Client: The target is a peptidase S24/S26A/S26B/S26C domain-containing protein.

Target sequence: MYQGWLGQGWLGHNGVVWWRPNTWGIAKVEGLSMVPTLAPRDKILVHYGAHWGVGDIVLVSQGLRTDVKRVTQVTGQEVWVEGDNALVSIDSRQYGSIAIEQVVAKAIVRLPNLRWKFGSRTKQ

Starting minibinder: MTDEYIFERNGYRFVLIDEPGEPMSLRVEAPDGDELFKKLADLSDEEVVDIFANYAGIPKEAAQ

A model of the two together, with the target as the first chain:
């Protein structure tokens, strides 16, 4: 399972999917940091390069890991993010603000029972 | 190969279609047989939320 590579199966030379704005994808929620808003194994429909602001749930790039957090404050080029479950979330309350460029997508729709189906293929 | 992600609610079927090299599309299949088909790149975030809210009864704040 990719922690933020969201099933694209590719990576640009700069290693960041968010450089392709107006791209939509499916992310799977891992962990408990956004409970009760998002539960583990929920799927979310995300919009890369979307405009976002305080209150929005976003995908945050942390190098090879992508986290799902809520934007609670924006000051200049710095963003403060928090998980909705303060009891377990490791977020800006621990590591401080993040750079605005680390916000790569906005969560648009929660799809808790989303099923994945491979496309049809001719089998040998 | 095309991947499909299927979400069903209130008799509606939402099919998110992820075809390599193409923008993601959404097909909404109503219980009466009617269909809606949209490319997500042509829609605003609010329009996408509205499609899911209006057909599936998903509150707009549940996604936010």
């Amino acid at each position: 399972m990719y922690q933020g590579w969201l099933g694209q199966g590719w990576l640009g030379h700069n290693g960041v999917v968010w450089w392709r704005p107006n791209t939509w994808g499916i992310a799977k929620v891992e962990g408990l940091s956004m409970v009760p808003t998002l539960a583990p194994r929920d799927k979310i429909l995300v919009h890369y390069g979307a405009h976002w602001g305080v209150g929005d749930i976003v995908l945050v790039s942390q190098g090879l890991r992508t986290d799902v957090k809520r934007v609670t404050q924006v000051t200049g080029q710095e963003v403060w993010v928090e998980g909705d479950n303060a009891l377990v979330s490791i977020d800006s309350r621990q590591y401080g603000s993040i750079a605005i460029e680390q916000v790569v997508a906005k969560a648009i729709v929660r799809l808790p029972n989303l099923r994945w189906k491979f496309g049809s293929r001719t089998k040998q | 190969m095309t991947d499909e992600y299927i979400f069903e609610r209130n008799g509606y079927r939402f099919v998110l279609i992820d075809e390599p090299g193409e923008p993601m599309s959404l097909r909404v299949e109503a219980p009466d047989g009617d269909e809606l088909f949209k490319k997500l790149a042509d829609l605003s975030d609010e329009e996408v939320v509205d499609i899911f809210a209006n057909y599936a009864g998903i509150p707009k704040e549940a996604a936010q």

Consultant: All structures and effects here come from comparing computer predictions of the interface, not from measurements.

Client: What do the binder mutations D3K, I6F, L40F and V48L do?

Consultant: Together they are expected to hurt. K3 gives up the packing of D3 against target W116 and F118. F40 still touches target W24 and L45 but loses the backbone hydrogen bond to W24, and L48 moves from target W24 and I108 to L45. F6 keeps the backbone bond to target R115, so the other mutations look more suspect.

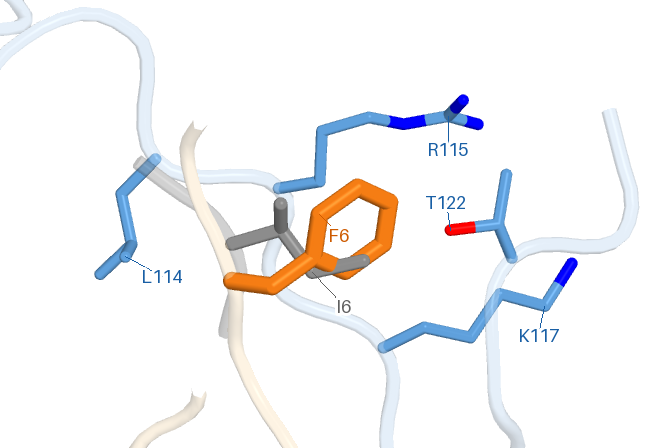
I6F, with the old side chain gray, the new one orange, and target residues including R115 and K117 blue. These views use one predicted model apiece and draw its polar contacts as dashes; the description keeps to bonds found in a majority of the models.

Client: What about I6M, D45W and Q64V on the starting design?

Consultant: The predicted effect is strongly negative, with no reliable placement of the binder. D45, on the binder's helix, forms a hydrogen bond with target H47 and a salt bridge with K106. A bulky, uncharged tryptophan cannot keep that bridge, which may be part of the cause.

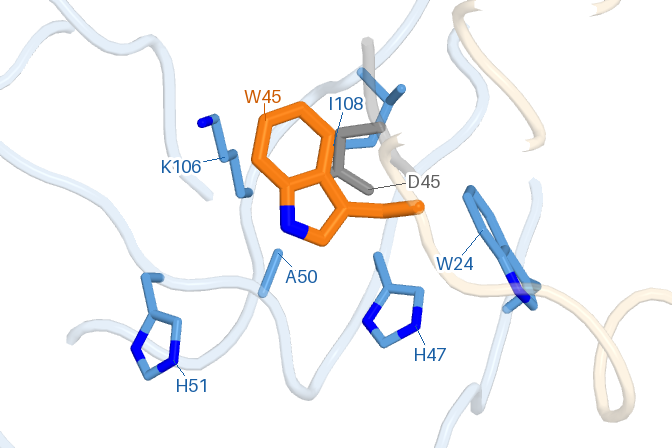
D45W beside target W24, H47, K106 and I108.

Client: And L16Q, A41T and A63V?

Consultant: This mutant is predicted to impair binding severely, and its position is uncertain. In the starting binder, L16 on the second strand rests against target L45, and A63 against target V109. Polar glutamine plausibly suits the greasy surface around L45 poorly.

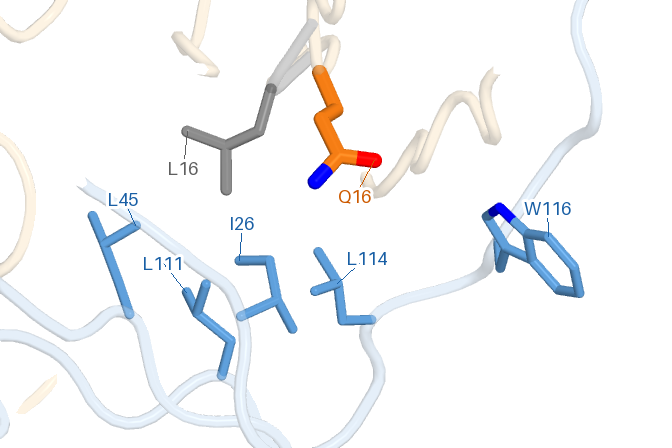
L16Q overlaid on the earlier pose, near target I26, L45 and L111.

Client: How do L16F, L40E and A62K fare?

Consultant: They are expected to hurt badly, leaving no trustworthy complex. The binder's loop residue L40 normally lies against target W24 and L45, and glutamate would bring a charge onto that hydrophobic patch. That is a likely cost, though the other mutations may contribute.

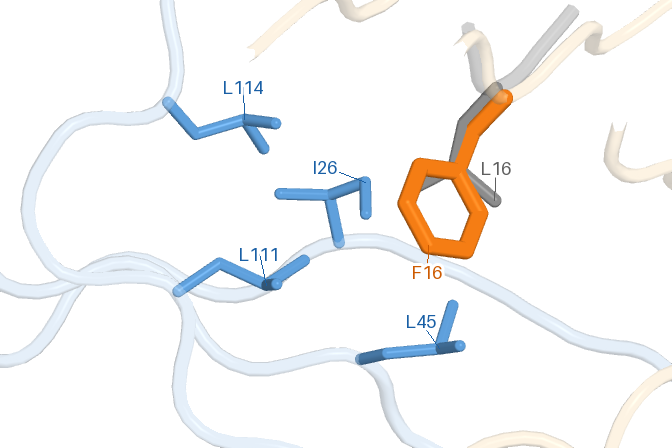
L16F overlaid on the earlier pose, near target I26, L45 and L114.

Client: What happens with D3S, L43Y, D45H and Q64Y?

Consultant: The set is predicted to be highly deleterious, and no clear binding mode emerges. Binder L43 and Q64 only graze the target, whereas D3 lies against target W116 and F118 and D45 pairs with K106. Losing the aspartates may therefore matter, although the tyrosines could also crowd the interface.

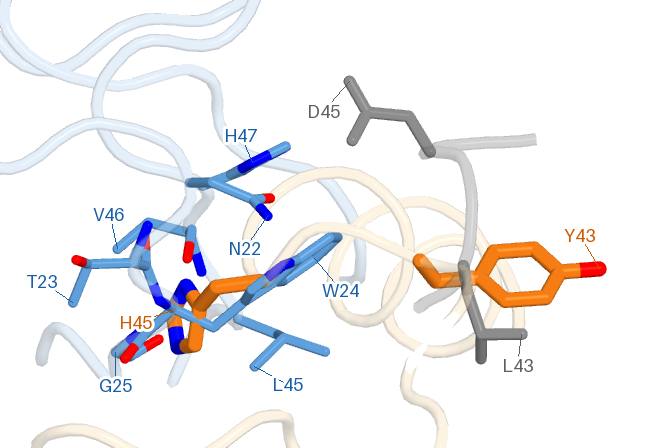
D45H and L43Y overlaid on the earlier pose, with target N22, W24 and H47.

Client: Suppose the mutations are E4Q, Y5W, L40F and D45S?

Consultant: Their predicted effect is very negative, with no dependable docking. Y5, on the binder's first strand, sits among target I26, L114 and W116, where tryptophan may be too large. Serine at 45 also removes the charge that pairs with target K106.

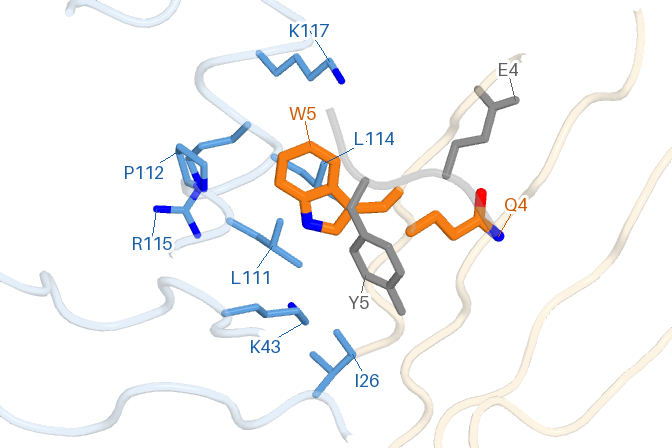
Y5W and E4Q near target I26, L114, R115 and K117.

Client: What of D3E, F7Y, L40K and A63R?

Consultant: These are predicted to impair binding greatly, and the binder cannot be placed with confidence. Its F7, L40 and A63 all meet hydrophobic target residues: L111, the W24 and L45 patch, and V109, respectively. Adding a hydroxyl and positive charges probably works against that packing.

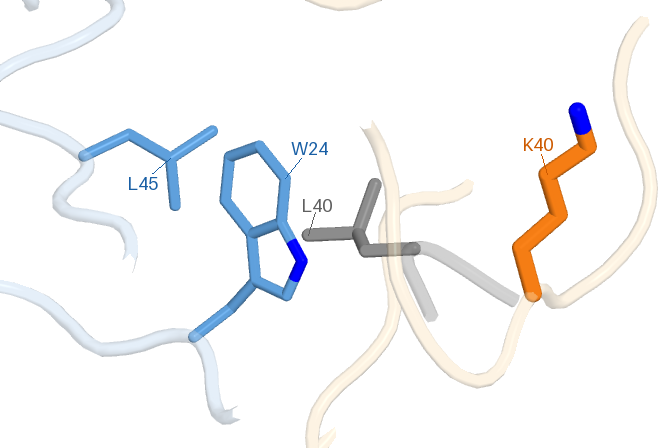
L40K overlaid on the earlier pose, beside target W24 and L45.

Client: How about T2I, N54E and A62L?

Consultant: This mutant is predicted to improve binding and becomes the best design so far. Near the binder's C terminus, A62 only brushes target R110, while the longer leucine packs against I108, V109 and R110. I2 keeps the backbone bond to target G119, and position 54 makes no steady contact either way. Binder F7 also shifts from target L111 to P112 and L114. The added hydrophobic packing at 62 is a plausible explanation, but it is not isolated.

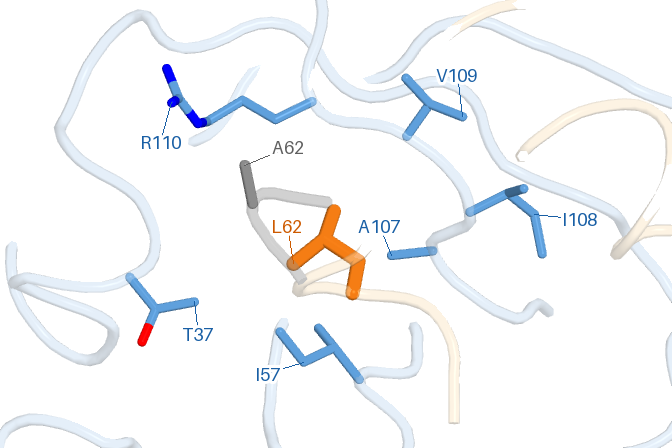
A62L with target I108, V109 and R110, the old binder overlaid on the new pose.

Client: Keeping those, what do I17K and L40F do?

Consultant: They are predicted to be neutral and are not carried forward. Position 17 has no steady target contact, and F40 retains leucine's packing against target W24 and L45 and its backbone bond to W24. That patch seems to tolerate another large hydrophobic residue in this background.

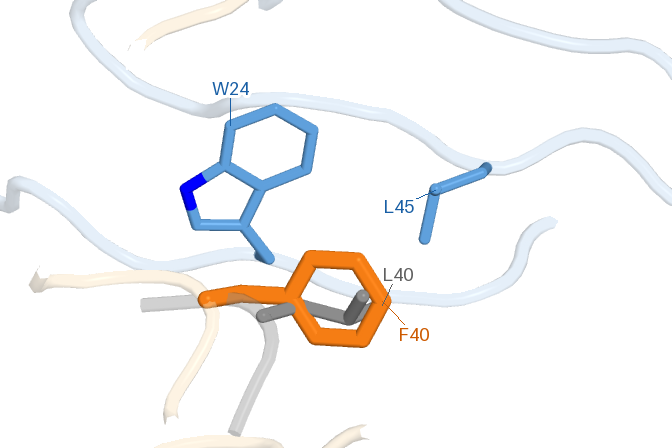
L40F beside target W24 and L45.

Client: And Y5L, E8M, E35Y and L43I?

Consultant: They are expected to hurt a great deal. On the first strand, M8 loses the salt bridge from E8 to target R115. L5 still reaches target I26, L114 and W116, though with less surface than an aromatic ring offers. Positions 35 and 43 have little or no target contact, so the first-strand mutations are the likelier causes.

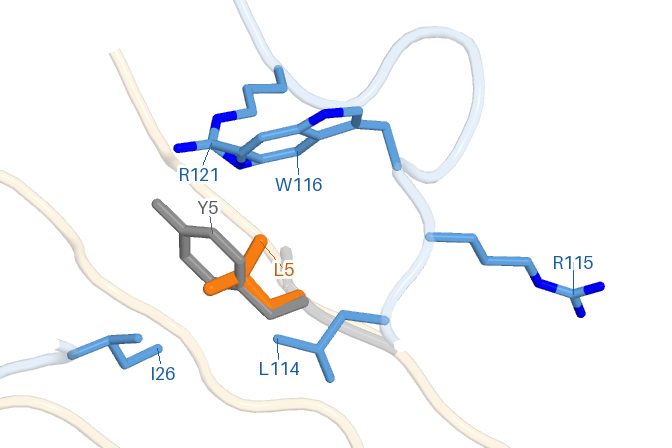
Y5L among target I26, L114 and W116.

Client: What do F7M and A41P bring?

Consultant: The predicted effect is positive, and both join the best design so far. F7 touches target P112 and L114, whereas flexible methionine settles against L111 and P112. P41 keeps alanine's backbone bond to target N22 and adds packing against W24, as proline rings often do with aromatics. Binder D3 also gains a hydrogen bond to target W116. Either mutation could be responsible.

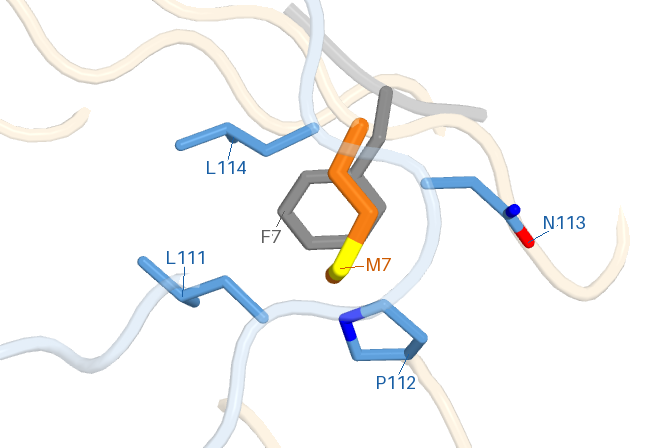
F7M near target L111, P112 and L114.

Client: From there, what about M7F, M24F and L62A?

Consultant: That combination is predicted to be strongly deleterious, without a credible bound arrangement. Alanine removes the side chain with which L62 now reaches target I57, V109 and R110, and M7F undoes the methionine's fit. Binder M24 lies against target W24, G25 and I26, but its replacement cannot be judged apart from the two reversions.

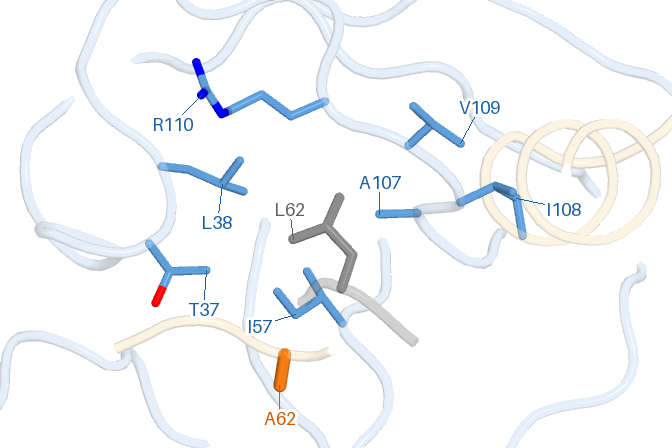
L62A overlaid on the earlier pose, near target I57, V109 and R110.

Client: How do E4Q, Y5L and V49L compare?

Consultant: They are predicted to impair binding sharply. The binder shifts, and its first strand comes off the target's: Q4 loses the backbone bond to target K117, I6 loses its bond to R115, and L5 leaves the site that Y5 fills. L49 packs more fully against target I108 and V109, apparently without compensating.

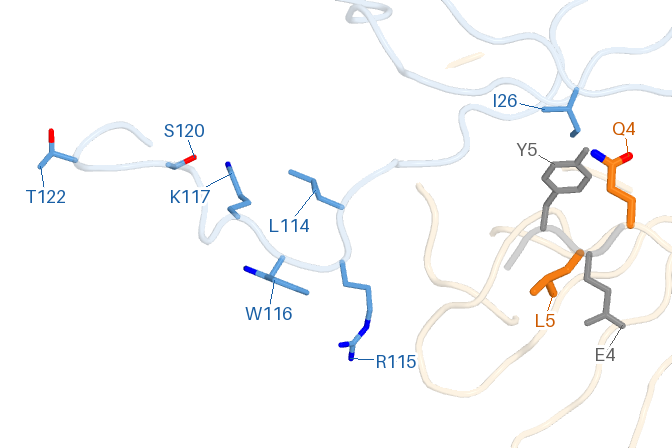
E4Q and Y5L near target I26, L114, W116 and K117.

Client: And E4K, I6Q and V49I?

Consultant: The predicted effect is again very negative, and the geometry is unresolved. Binder E4 and I6 pair through their backbones with target K117 and R115. Lysine could be repelled by that basic stretch, and glutamine favors a strand less than isoleucine does.

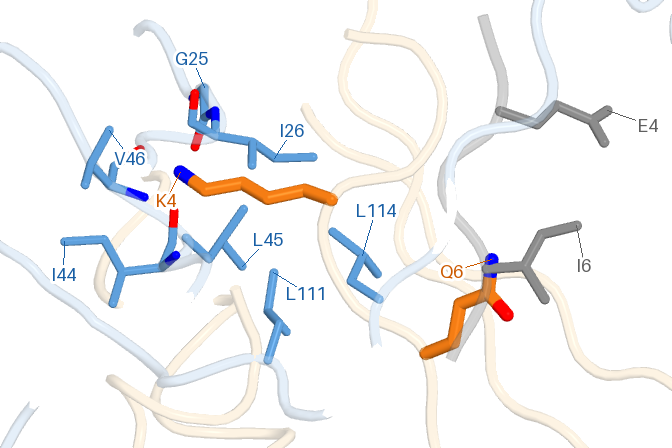
E4K and I6Q overlaid on the earlier pose, with target I26, L45 and L114.

Client: What happens with I6P, M7F, M24V and V48D?

Consultant: This mutant is expected to hurt severely, with no convincing complex. Proline lacks the backbone NH used in strand pairing, so it probably disrupts the link to target R115. On the helix, aspartate would put a charge where V48 nestles against target W24 and I108.

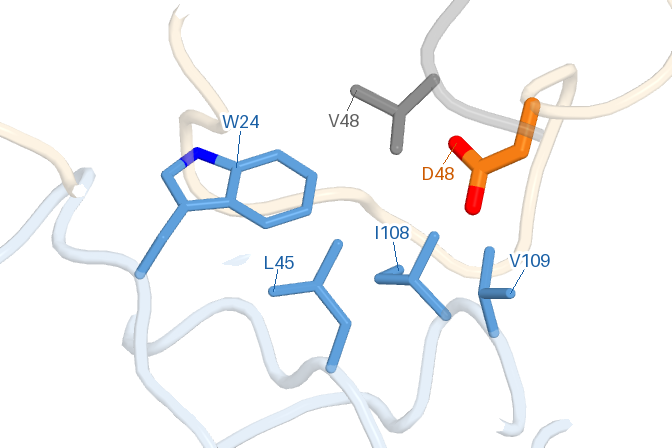
V48D overlaid on the earlier pose, among target W24, L45 and I108.

Client: What about I6Y, M7F and E47D?

Consultant: These are predicted to be highly deleterious. The binder moves, so that Y6 merely skims target L114 instead of pairing with R115, and F7 hardly reaches target L111, where M7 packs. Position 47 has no steady contact before or after, which points to the first-strand mutations.

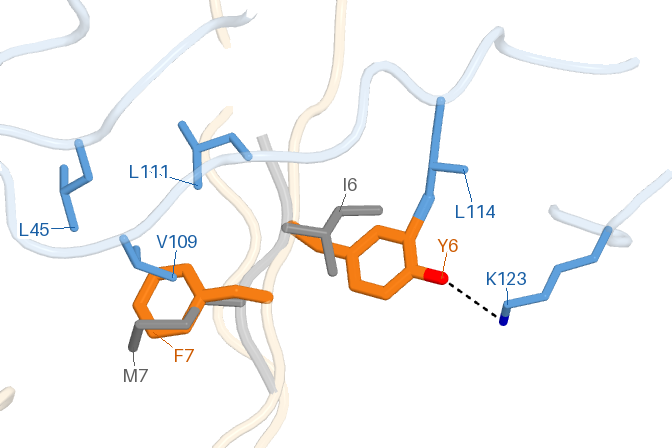
I6Y and M7F with target L111 and L114, the old binder overlaid on the new pose.

Client: And I2V, E4N, I6V and E8A?

Consultant: A large negative effect is predicted. Binder positions 2, 4 and 6 lose their backbone bonds to target G119, K117 and R115, and A8 cannot form the salt bridge to R115. Even backbone pairing seems to depend on the side chains along the strand.

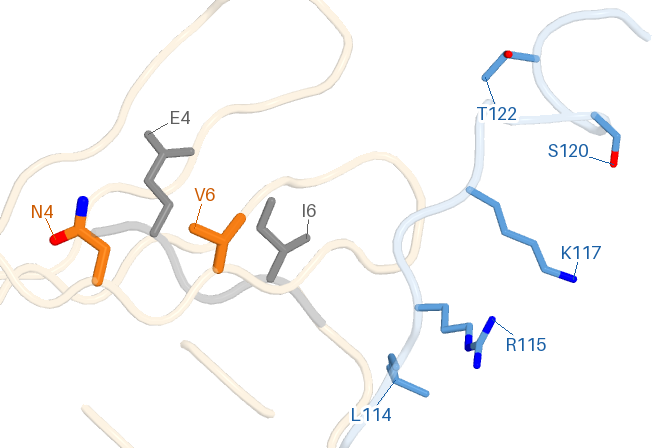
I6V and E4N near target R115, K117 and S120.

Client: What do M24F, V28I, K38Y and E46S do?

Consultant: They are expected to help, and all are kept. In its loop, binder F24 retains methionine's contacts with target W24, G25 and I26 and extends to L45. Binder F52 also gains contact with target L45, while L16 loses its packing there and on I26 and L111. The other mutated positions make no steady target contact, so the ring probably fills this hydrophobic patch better, though they could act through the binder's fold.

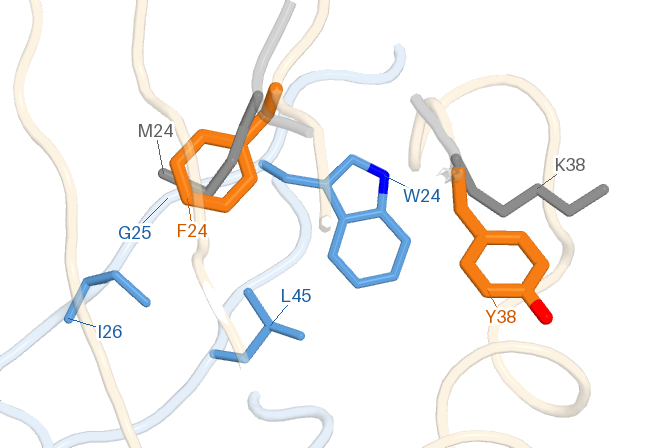
M24F and K38Y with target W24, G25, I26 and L45.

Client: Which design comes out best overall?

Consultant: That one, which carries T2I, F7M, M24F, V28I, K38Y, A41P, E46S, N54E and A62L. Together they are predicted to improve binding greatly over the start, and the interface is modelled with confidence.

Final sequence: MIDEYIMERNGYRFVLIDEPGEPFSLRIEAPDGDELFYKLPDLSDSEVVDIFAEYAGIPKELAQ

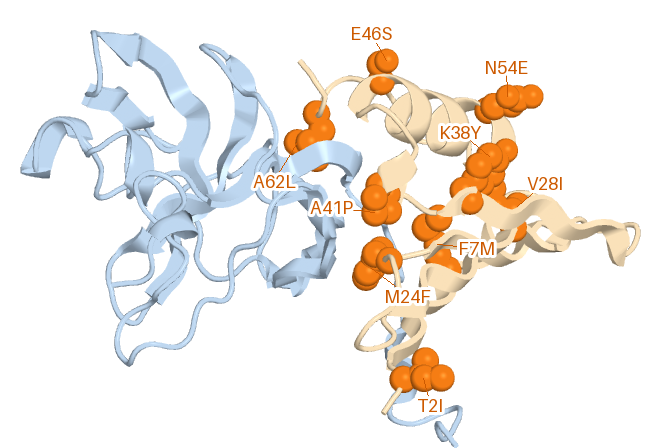
The final complex, with the target pale blue, the binder pale orange, and side chains that differ from the start as orange spheres.

Client: So what does this target want from a binder?

Consultant: The predictions favor a strand whose positions 2, 4 and 6 pair with the backbone of target G119, K117 and R115. Along it they favor isoleucine at 6, tyrosine at 5 against target I26, L114 and W116, methionine at 7 against L111 and P112, and glutamates at 4 and 8 opposite R121 and R115.

They also favor hydrophobic cover for target W24, L45, I108 and V109, supplied by binder F24, L40, P41, V48, F52 and L62, with an aspartate at 45 meeting target H47 and K106.

Because the mutations come in groups, individual preferences remain inferences. Still, the predictions argue against charges at binder positions 40 and 48, replacing D45, trimming L62, and substitutions that loosen the first strand, even conservative ones.